# Side-chain swaps in a minibinder against putative STAG3-like protein 2

The target is putative STAG3-like protein 2 from Boreoeutheria, and the sequence used may represent one domain of it. The site is a mostly helical surface with adjoining loops, where aromatic side chains lie among charged ones.

Target sequence: MIFSMLRKLPKVTCRDVLPEIRAICIEEIGCWMQSYSTSFLTDSYLKYIGWTLHDKHREVRVKCVKALKGLYGNRDLTARLELFTGRFKDWMVSMIVDREYSVAVEAVRLLILILKNMEGVLMDVDCESVYPIV

Starting binder, 80 residues: GRKYTAKEFAQFLIRQLQDMIDALEETGDDSEEMYRLLKRNLKKVKKAKKNGDPNLKEIVIEVFDALRFNTEFAEDQFED

The two are predicted to dock like this:
């Protein structure tokens, strides 16, 4: 039952519910991917994080970034994030200029984790967005 | 930092929408309303960019709004 509900939550919550509900669902999905990685750290669940990174509401964007920080902060999981990273790297980098300070700060912290834990994934151009270079 | 032309930012959006669509197709979720919404808006941006539509900036912002993305972010990316 709960697994069946998990497969339906992002579809319902990402478009048609209040932002606080969307934020809770993203947070829950992040926890499940981290706690039950064999079953839930899949491209199927990661796509909803990627979709939601630029959500209209800051509280949802913050939860997306925090969910990703939980994943990228665990070196046992980072190899399984390579496809997502290549797919959404530029989207994640763009968030450091988010108008909302809380989102931008968390995005910088996320990129620092990616630099630290996934050597060679960010190019020099991506690093220029985090560390201004000429 | 850097600001973008409407064409440059539209290309960024096109790539991101394609990546989201690819993820849905790989997982078999390509019958969902979300998939159709992404496909429709991707086509809209691609056509406007290819045709050199003078309203490309506005079209990108409309697509952000339709997808419930952060339109303030999009507005901030364009050159003055």

All structures and effects on binding come from prediction, so they are plausible estimates and not measurements.

In the starting model, binder helix 1 lies against target Arg87, Phe88 and Trp91, while helices 2 and 3 meet target Trp51. The next binder loop runs along target His54 and Lys56, and helix 4 reaches target Ser94 and Arg99. Every swap is made in the binder, and each variant is compared with the template, meaning the best design so far.

## Alanine 23 to arginine and asparagine 70 to aspartate

This variant ranks worse, and the starting design remains the template. Binder Ala23 only grazes target Lys47 and Arg87, while binder Asn70 forms a backbone hydrogen bond with target His54. The variant has no reliable placement. An arginine may be repelled by those basic neighbours, but the effects of the two swaps cannot be separated.

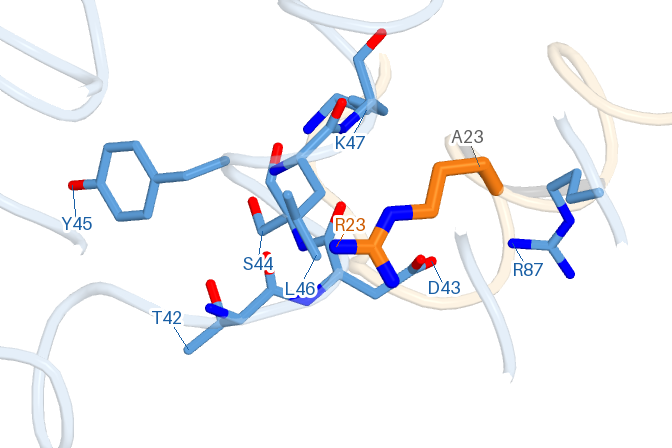
Alanine 23 to arginine near target Asp43, Lys47 and Arg87, with the old side chain in gray, the new one in orange and target residues in blue. These views use one predicted model apiece and draw its polar contacts as dashes; the text goes by what most predictions agree on, which may be fewer bonds.

## Serine 31 to aspartate

Predicted affinity increases greatly, and the swap enters the template. Binder Ser31, in a loop, has no lasting partner, whereas Asp31 rests against target Lys11 and forms a salt bridge with target Arg15. Nearby, binder Asp30 pairs with target Lys11 and binder Asp29 hydrogen-bonds to target Tyr48. Added negative charge probably suits this basic patch well enough to outweigh some lost contacts with target Trp51 and Lys56.

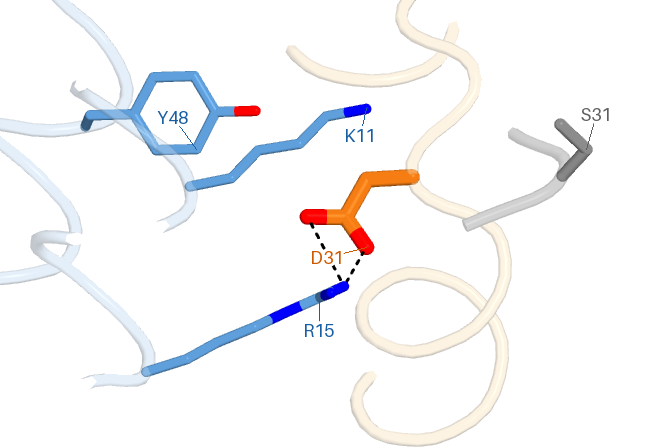
Serine 31 to aspartate, with target Lys11, Arg15 and Tyr48.

## Aspartate 31 to glutamate and asparagine 70 to glutamate

The pair ranks far worse and is dropped. In the template, binder Asp31 pairs with target Arg15 and binder Asn70 bonds to the backbone of target His54, but the variant's contacts are uncertain. The longer acid may fit poorly at position 31, or position 70 may disfavor negative charge, which would also fit the earlier aspartate result there.

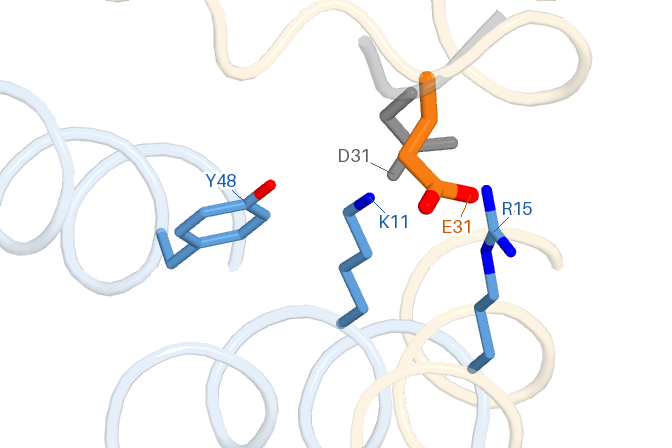
Aspartate 31 to glutamate, with target Lys11, Arg15 and Tyr48.

## Phenylalanine 69 to tryptophan

The modelled interaction gets stronger, so this swap is carried forward. Binder Phe69, in the loop after helix 3, leans on target Trp91. Trp69 keeps that contact, reaches target His54 and hydrogen-bonds to the backbone of target Trp51. Binder Arg68 also recovers its backbone bond to target Lys56. The indole offers a broader ring and an NH donor that phenylalanine lacks, which plausibly explains the gain.

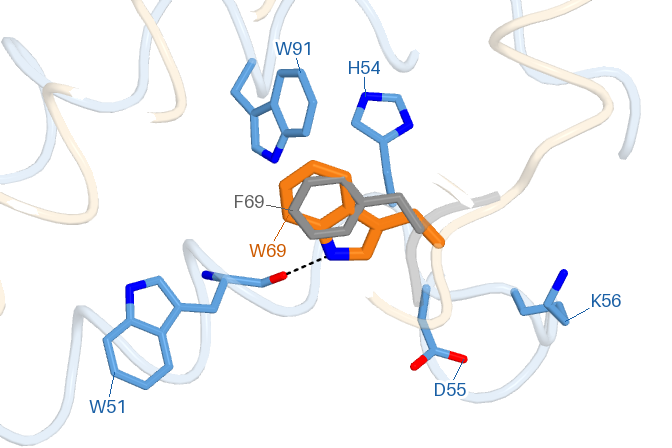
Phenylalanine 69 to tryptophan, with target Trp51, His54 and Trp91.

## Phenylalanine 73 to histidine

Predicted affinity decreases sharply, and the template keeps Phe73. This helix 4 residue lies against target His54, Ser94 and Val97, whereas the histidine variant cannot be placed with confidence. A smaller, more polar ring probably covers that surface less well.

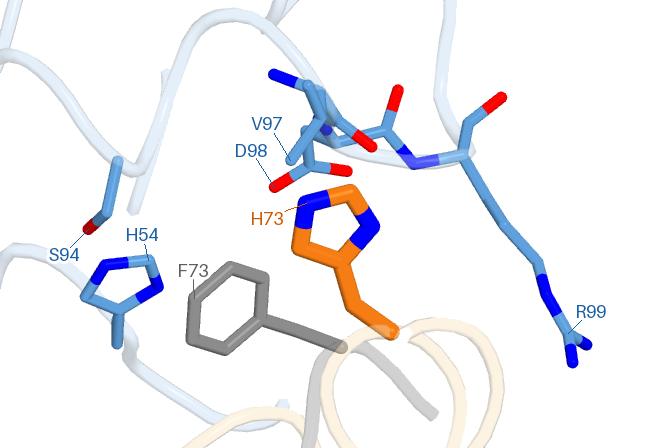
Phenylalanine 73 to histidine, with target His54, Ser94 and Val97.

## Leucine 37 to phenylalanine and phenylalanine 73 to leucine

Together these swaps rank far worse, and neither is kept. Binder Leu37, in helix 2, only brushes target Arg15, while binder Phe73 covers target His54, Ser94 and Val97. No dependable arrangement emerges for the variant. Loss of the phenyl ring at 73 would fit the histidine result, although added bulk at 37 may contribute.

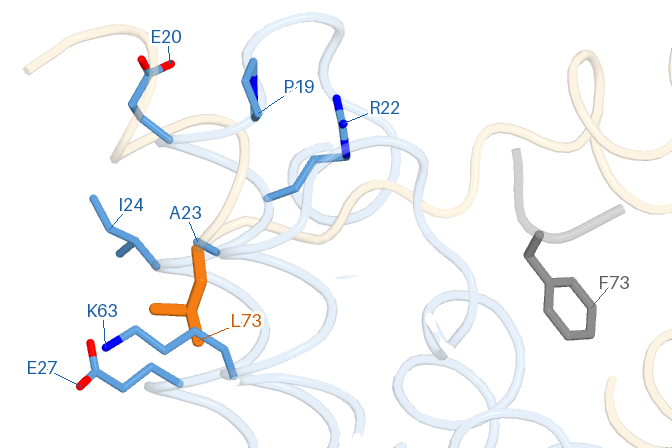
Phenylalanine 73 to leucine, drawn with target Pro19, Glu20, Arg22 and Lys63.

## Aspartate 31 to lysine

The modelled interaction gets much weaker, so Asp31 stays. In the current template it touches target Lys11, whereas Lys31 finds no stable partner. Binder Thr27, Asp29 and Met34 also lose packing against target Asp43, Lys47 and Arg15, respectively. Repulsion from the basic patch is a likely cause, consistent with the benefit of aspartate over serine.

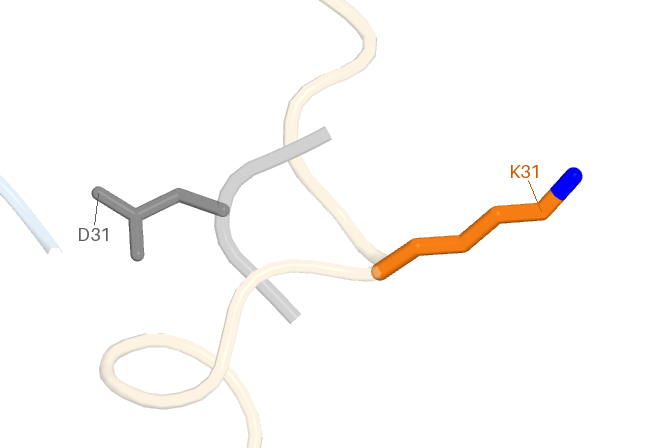
Aspartate 31 to lysine, with no target residue near enough to be drawn.

## Glutamate 72 to glycine

This variant ranks far worse and is set aside. Binder Glu72, in helix 4, lies along target Arg99 and forms a salt bridge with it, while glycine hardly reaches that residue. In this template, the cost may come from the lost charge pair or from glycine's tendency to loosen helices.

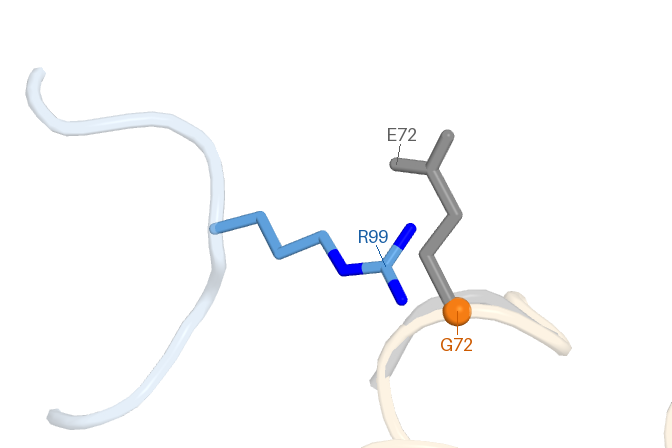
Glutamate 72 to glycine, with target Arg99.

## Aspartate 19 to tryptophan and phenylalanine 64 to methionine

A large decrease in predicted affinity leaves the template unchanged. Binder Trp19, in helix 1, touches target Arg87 as Asp19 does. In helix 3, however, Met64 fails to hold the contact that Phe64 makes with target Trp91. Binder Gln16 also loses its hydrogen bond to the target backbone. Lost aromatic packing and removal of an acid beside an arginine could each matter.

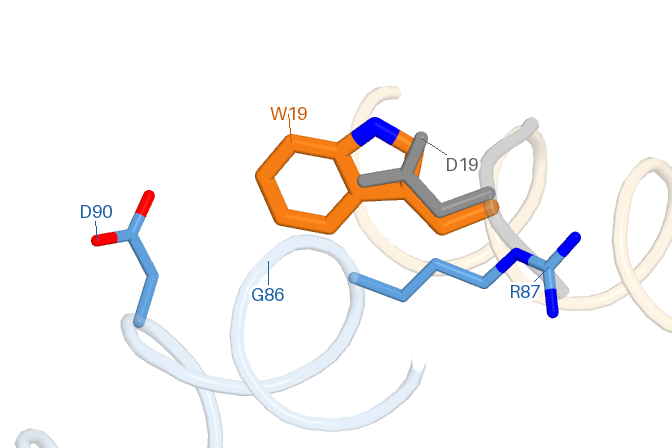
Aspartate 19 to tryptophan, with target Gly86, Arg87 and Asp90.

## Phenylalanine 12 to leucine and arginine 68 to tyrosine

The combination ranks far worse and is not retained. Binder Phe12, in helix 1, sits against target Asp90 and Trp91, and binder Arg68 hydrogen-bonds to the backbone at target Arg15 and Lys56. The variant's position is too uncertain to show new contacts. Reduced cover of target Trp91 and a poorly fitting ring in the binder loop are both possible causes.

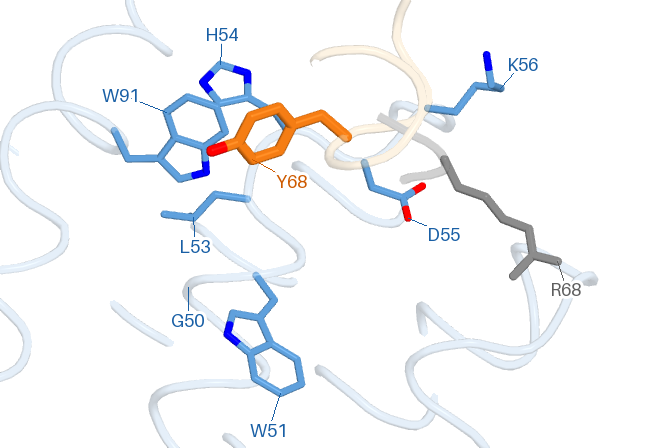
Arginine 68 to tyrosine, with target Trp51, His54, Lys56 and Trp91.

## Glutamine 16 to proline

With proline, the modelled interaction gets far weaker, and the swap is discarded. Binder Gln16 touches target Trp91 and hydrogen-bonds to the backbone of target Arg87. No trustworthy complex is predicted for the variant. Proline lacks a backbone NH and probably distorts helix 1.

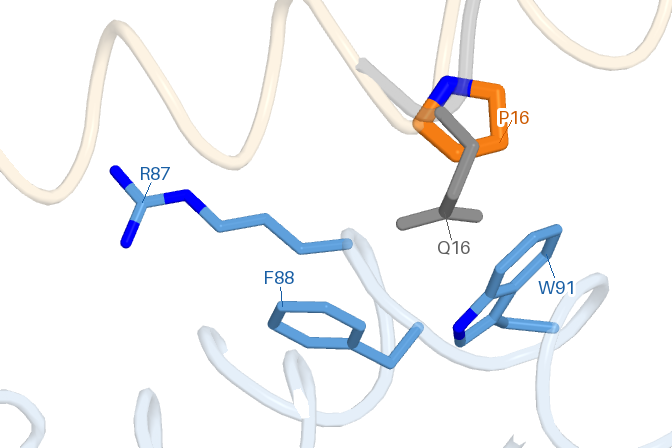
Glutamine 16 to proline, with target Arg87, Phe88 and Trp91.

## Glutamine 16 to asparagine

Predicted affinity is essentially unchanged, and the template retains Gln16. The shorter amide still touches target Trp91 but gives up the bond to the backbone of target Arg87. Elsewhere, binder Leu38 gains contact with target Trp51. The hydrogen bond therefore appears dispensable, or its loss is offset.

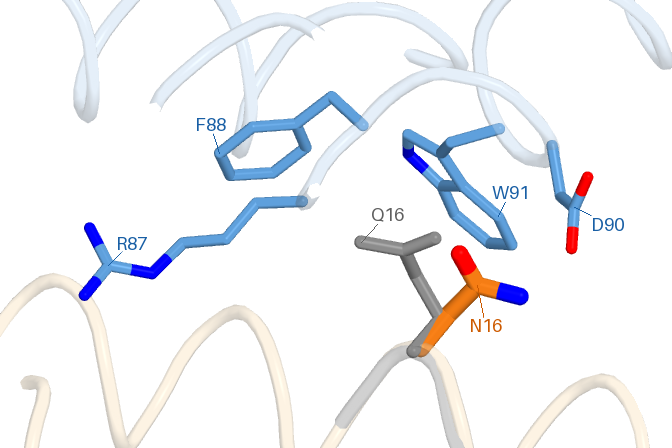
Glutamine 16 to asparagine, with target Arg87, Asp90 and Trp91.

## Glutamine 16 to isoleucine

Isoleucine ranks far worse and is not adopted. Like asparagine, it keeps contact with target Trp91 and loses the bond to target Arg87, so that loss alone cannot explain the result. Here the binder also shifts, separating its Thr27 from target Ser44 and its Arg68 from the backbone of target Arg15. A nonpolar side chain branched close to the backbone may fit less well than an amide.

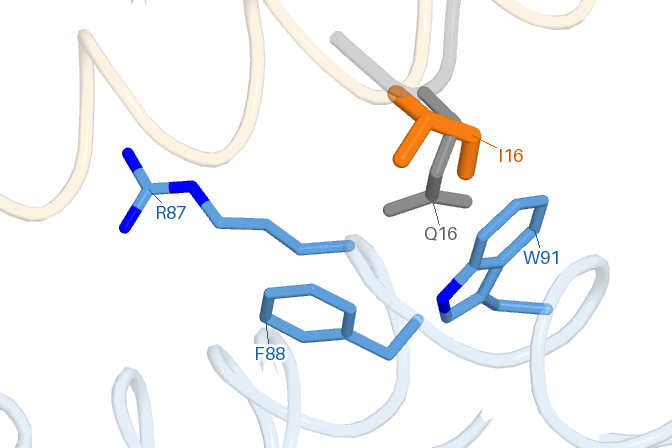
Glutamine 16 to isoleucine, with target Arg87, Phe88 and Trp91.

## Glutamine 16 to asparagine and arginine 68 to glycine

This variant ranks about level with the template, which stays as it is. Binder Asn16 again keeps only its contact with target Trp91. Binder Gly68 preserves the backbone bond to target Lys56 but loses the bond to target Arg15, while also removing a positive charge near that arginine. These effects may cancel, perhaps helped by new contacts from binder Asp31 to target Tyr48 and binder Leu38 to target Trp51.

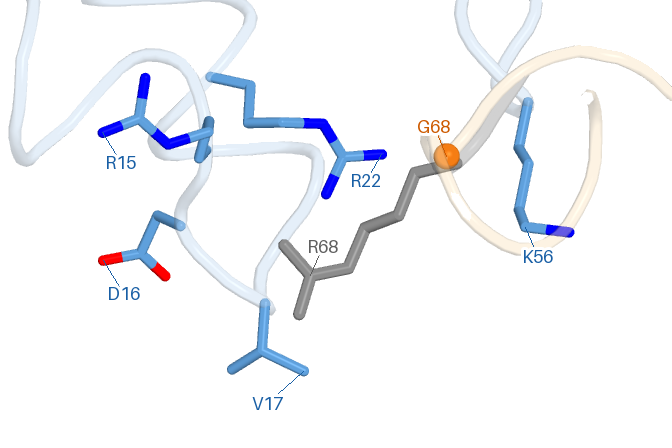
Arginine 68 to glycine, with target Arg15, Val17, Arg22 and Lys56.

## Alanine 23 to tyrosine and threonine 27 to histidine

Predicted affinity increases, and both helix 1 swaps join the template. Binder Ala23 touches only target Arg87, whereas Tyr23 hydrogen-bonds to target Asp43 and nestles among target Lys47, Leu83, Phe84, Arg87 and Phe88. Binder His27 retains threonine's contact with target Asp43 but not those with target Ser44 and Lys47. Binder Asp19 and Asp22 gain salt bridges to target Arg87, while binder Met20 and Leu24 leave target Trp51.

Tyrosine plausibly fills a partly nonpolar hollow with an acid at its rim, although no variant separates its contribution from that of histidine.

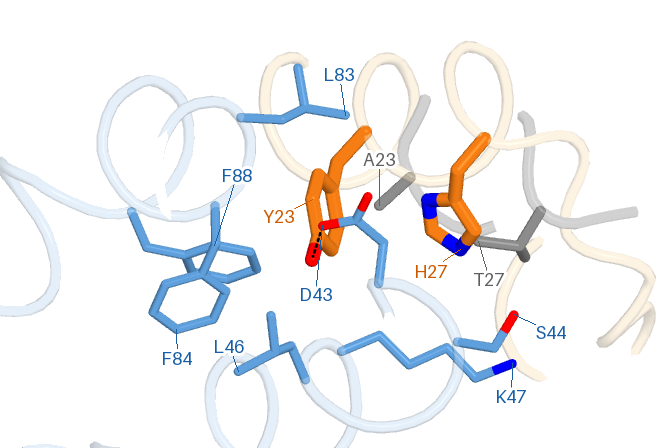
Alanine 23 to tyrosine and threonine 27 to histidine, with target Asp43, Lys47, Leu83, Phe84 and Phe88.

## Arginine 68 to glycine and glutamate 72 to glycine

The modelled interaction is about as strong as before, and neither swap is carried forward. Binder Gly68 keeps the backbone bond to target Lys56, sheds arginine's contacts with target Arg15 and Val17, and removes a like charge near target Arg22. Binder Gly72 again loses the salt bridge to target Arg99, yet the large penalty seen earlier is absent. Relief of repulsion, a new backbone bond from binder Leu67 to target Trp51, or the changed template could compensate. The contacts do not settle which.

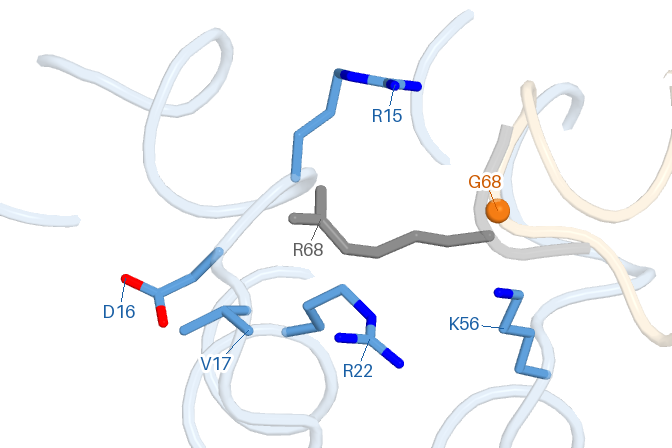
Arginine 68 to glycine, with target Arg15, Asp16, Val17, Arg22 and Lys56.

## Aspartate 30 to glutamine and glutamine 77 to phenylalanine

These swaps rank far worse and are left out. Binder Asp30, in a loop, only skims target Lys11, and binder Gln77, in helix 4, scarcely meets target Val97. The variant has no well-defined placement, and such light contacts do not explain so large a loss. Reduced negative charge near the basic patch is one possibility.

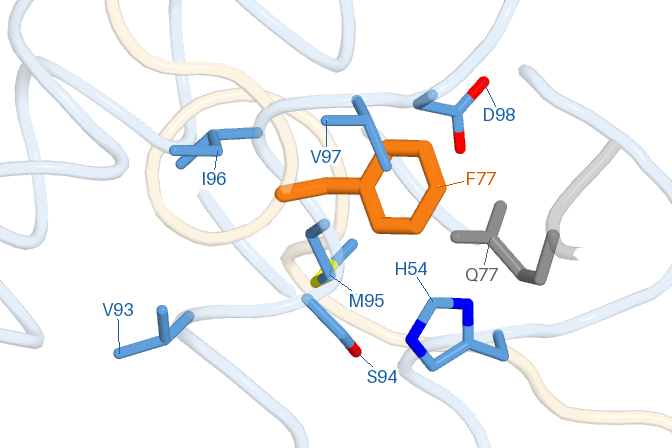
Glutamine 77 to phenylalanine, with target His54, Ser94 and Val97.

## The resulting design and the target's preferences

The best design ranks far better than the start, and its interface is predicted with confidence. It carries serine 31 to aspartate, phenylalanine 69 to tryptophan, alanine 23 to tyrosine and threonine 27 to histidine.

Final binder: GRKYTAKEFAQFLIRQLQDMIDYLEEHGDDDEEMYRLLKRNLKKVKKAKKNGDPNLKEIVIEVFDALRWNTEFAEDQFED

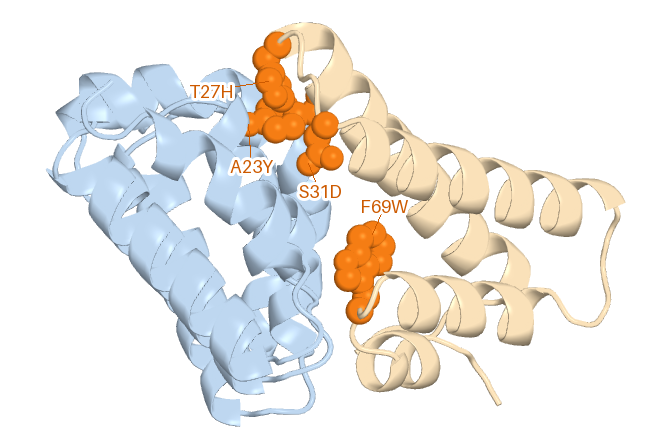
The whole final complex, with the target in pale blue, the binder in pale orange and side chains that differ from the start as orange spheres.

The predictions favor aromatic packing around target Trp51, His54 and Trp91. Binder position 69 does better with tryptophan, which adds a hydrogen bond to its packing, and position 73 prefers phenylalanine. Binder Phe12 and Phe64 also cover target Trp91, though each is replaced only alongside another swap. Binder Tyr23 and His27 are favored as a pair, with the tyrosine between target Asp43 and Phe88.

Around this core, the models favor acids facing the target's basic residues, most clearly binder Asp31 near target Lys11, Arg15 and Lys47. Binder Asp19, Asp22 and Glu26 pair with target Arg87, and binder Glu72 and Asp76 with target Arg99, although the need for Glu72 depends on context. Binder position 16 accepts either amide, and position 68 keeps its backbone bond even as glycine.

The predictions argue against lysine at binder position 31, histidine at 73, proline or isoleucine at 16, and glycine alone at 72. On the weaker evidence of paired swaps, they also disfavor arginine at 23, acids at 70 and leucine at 73.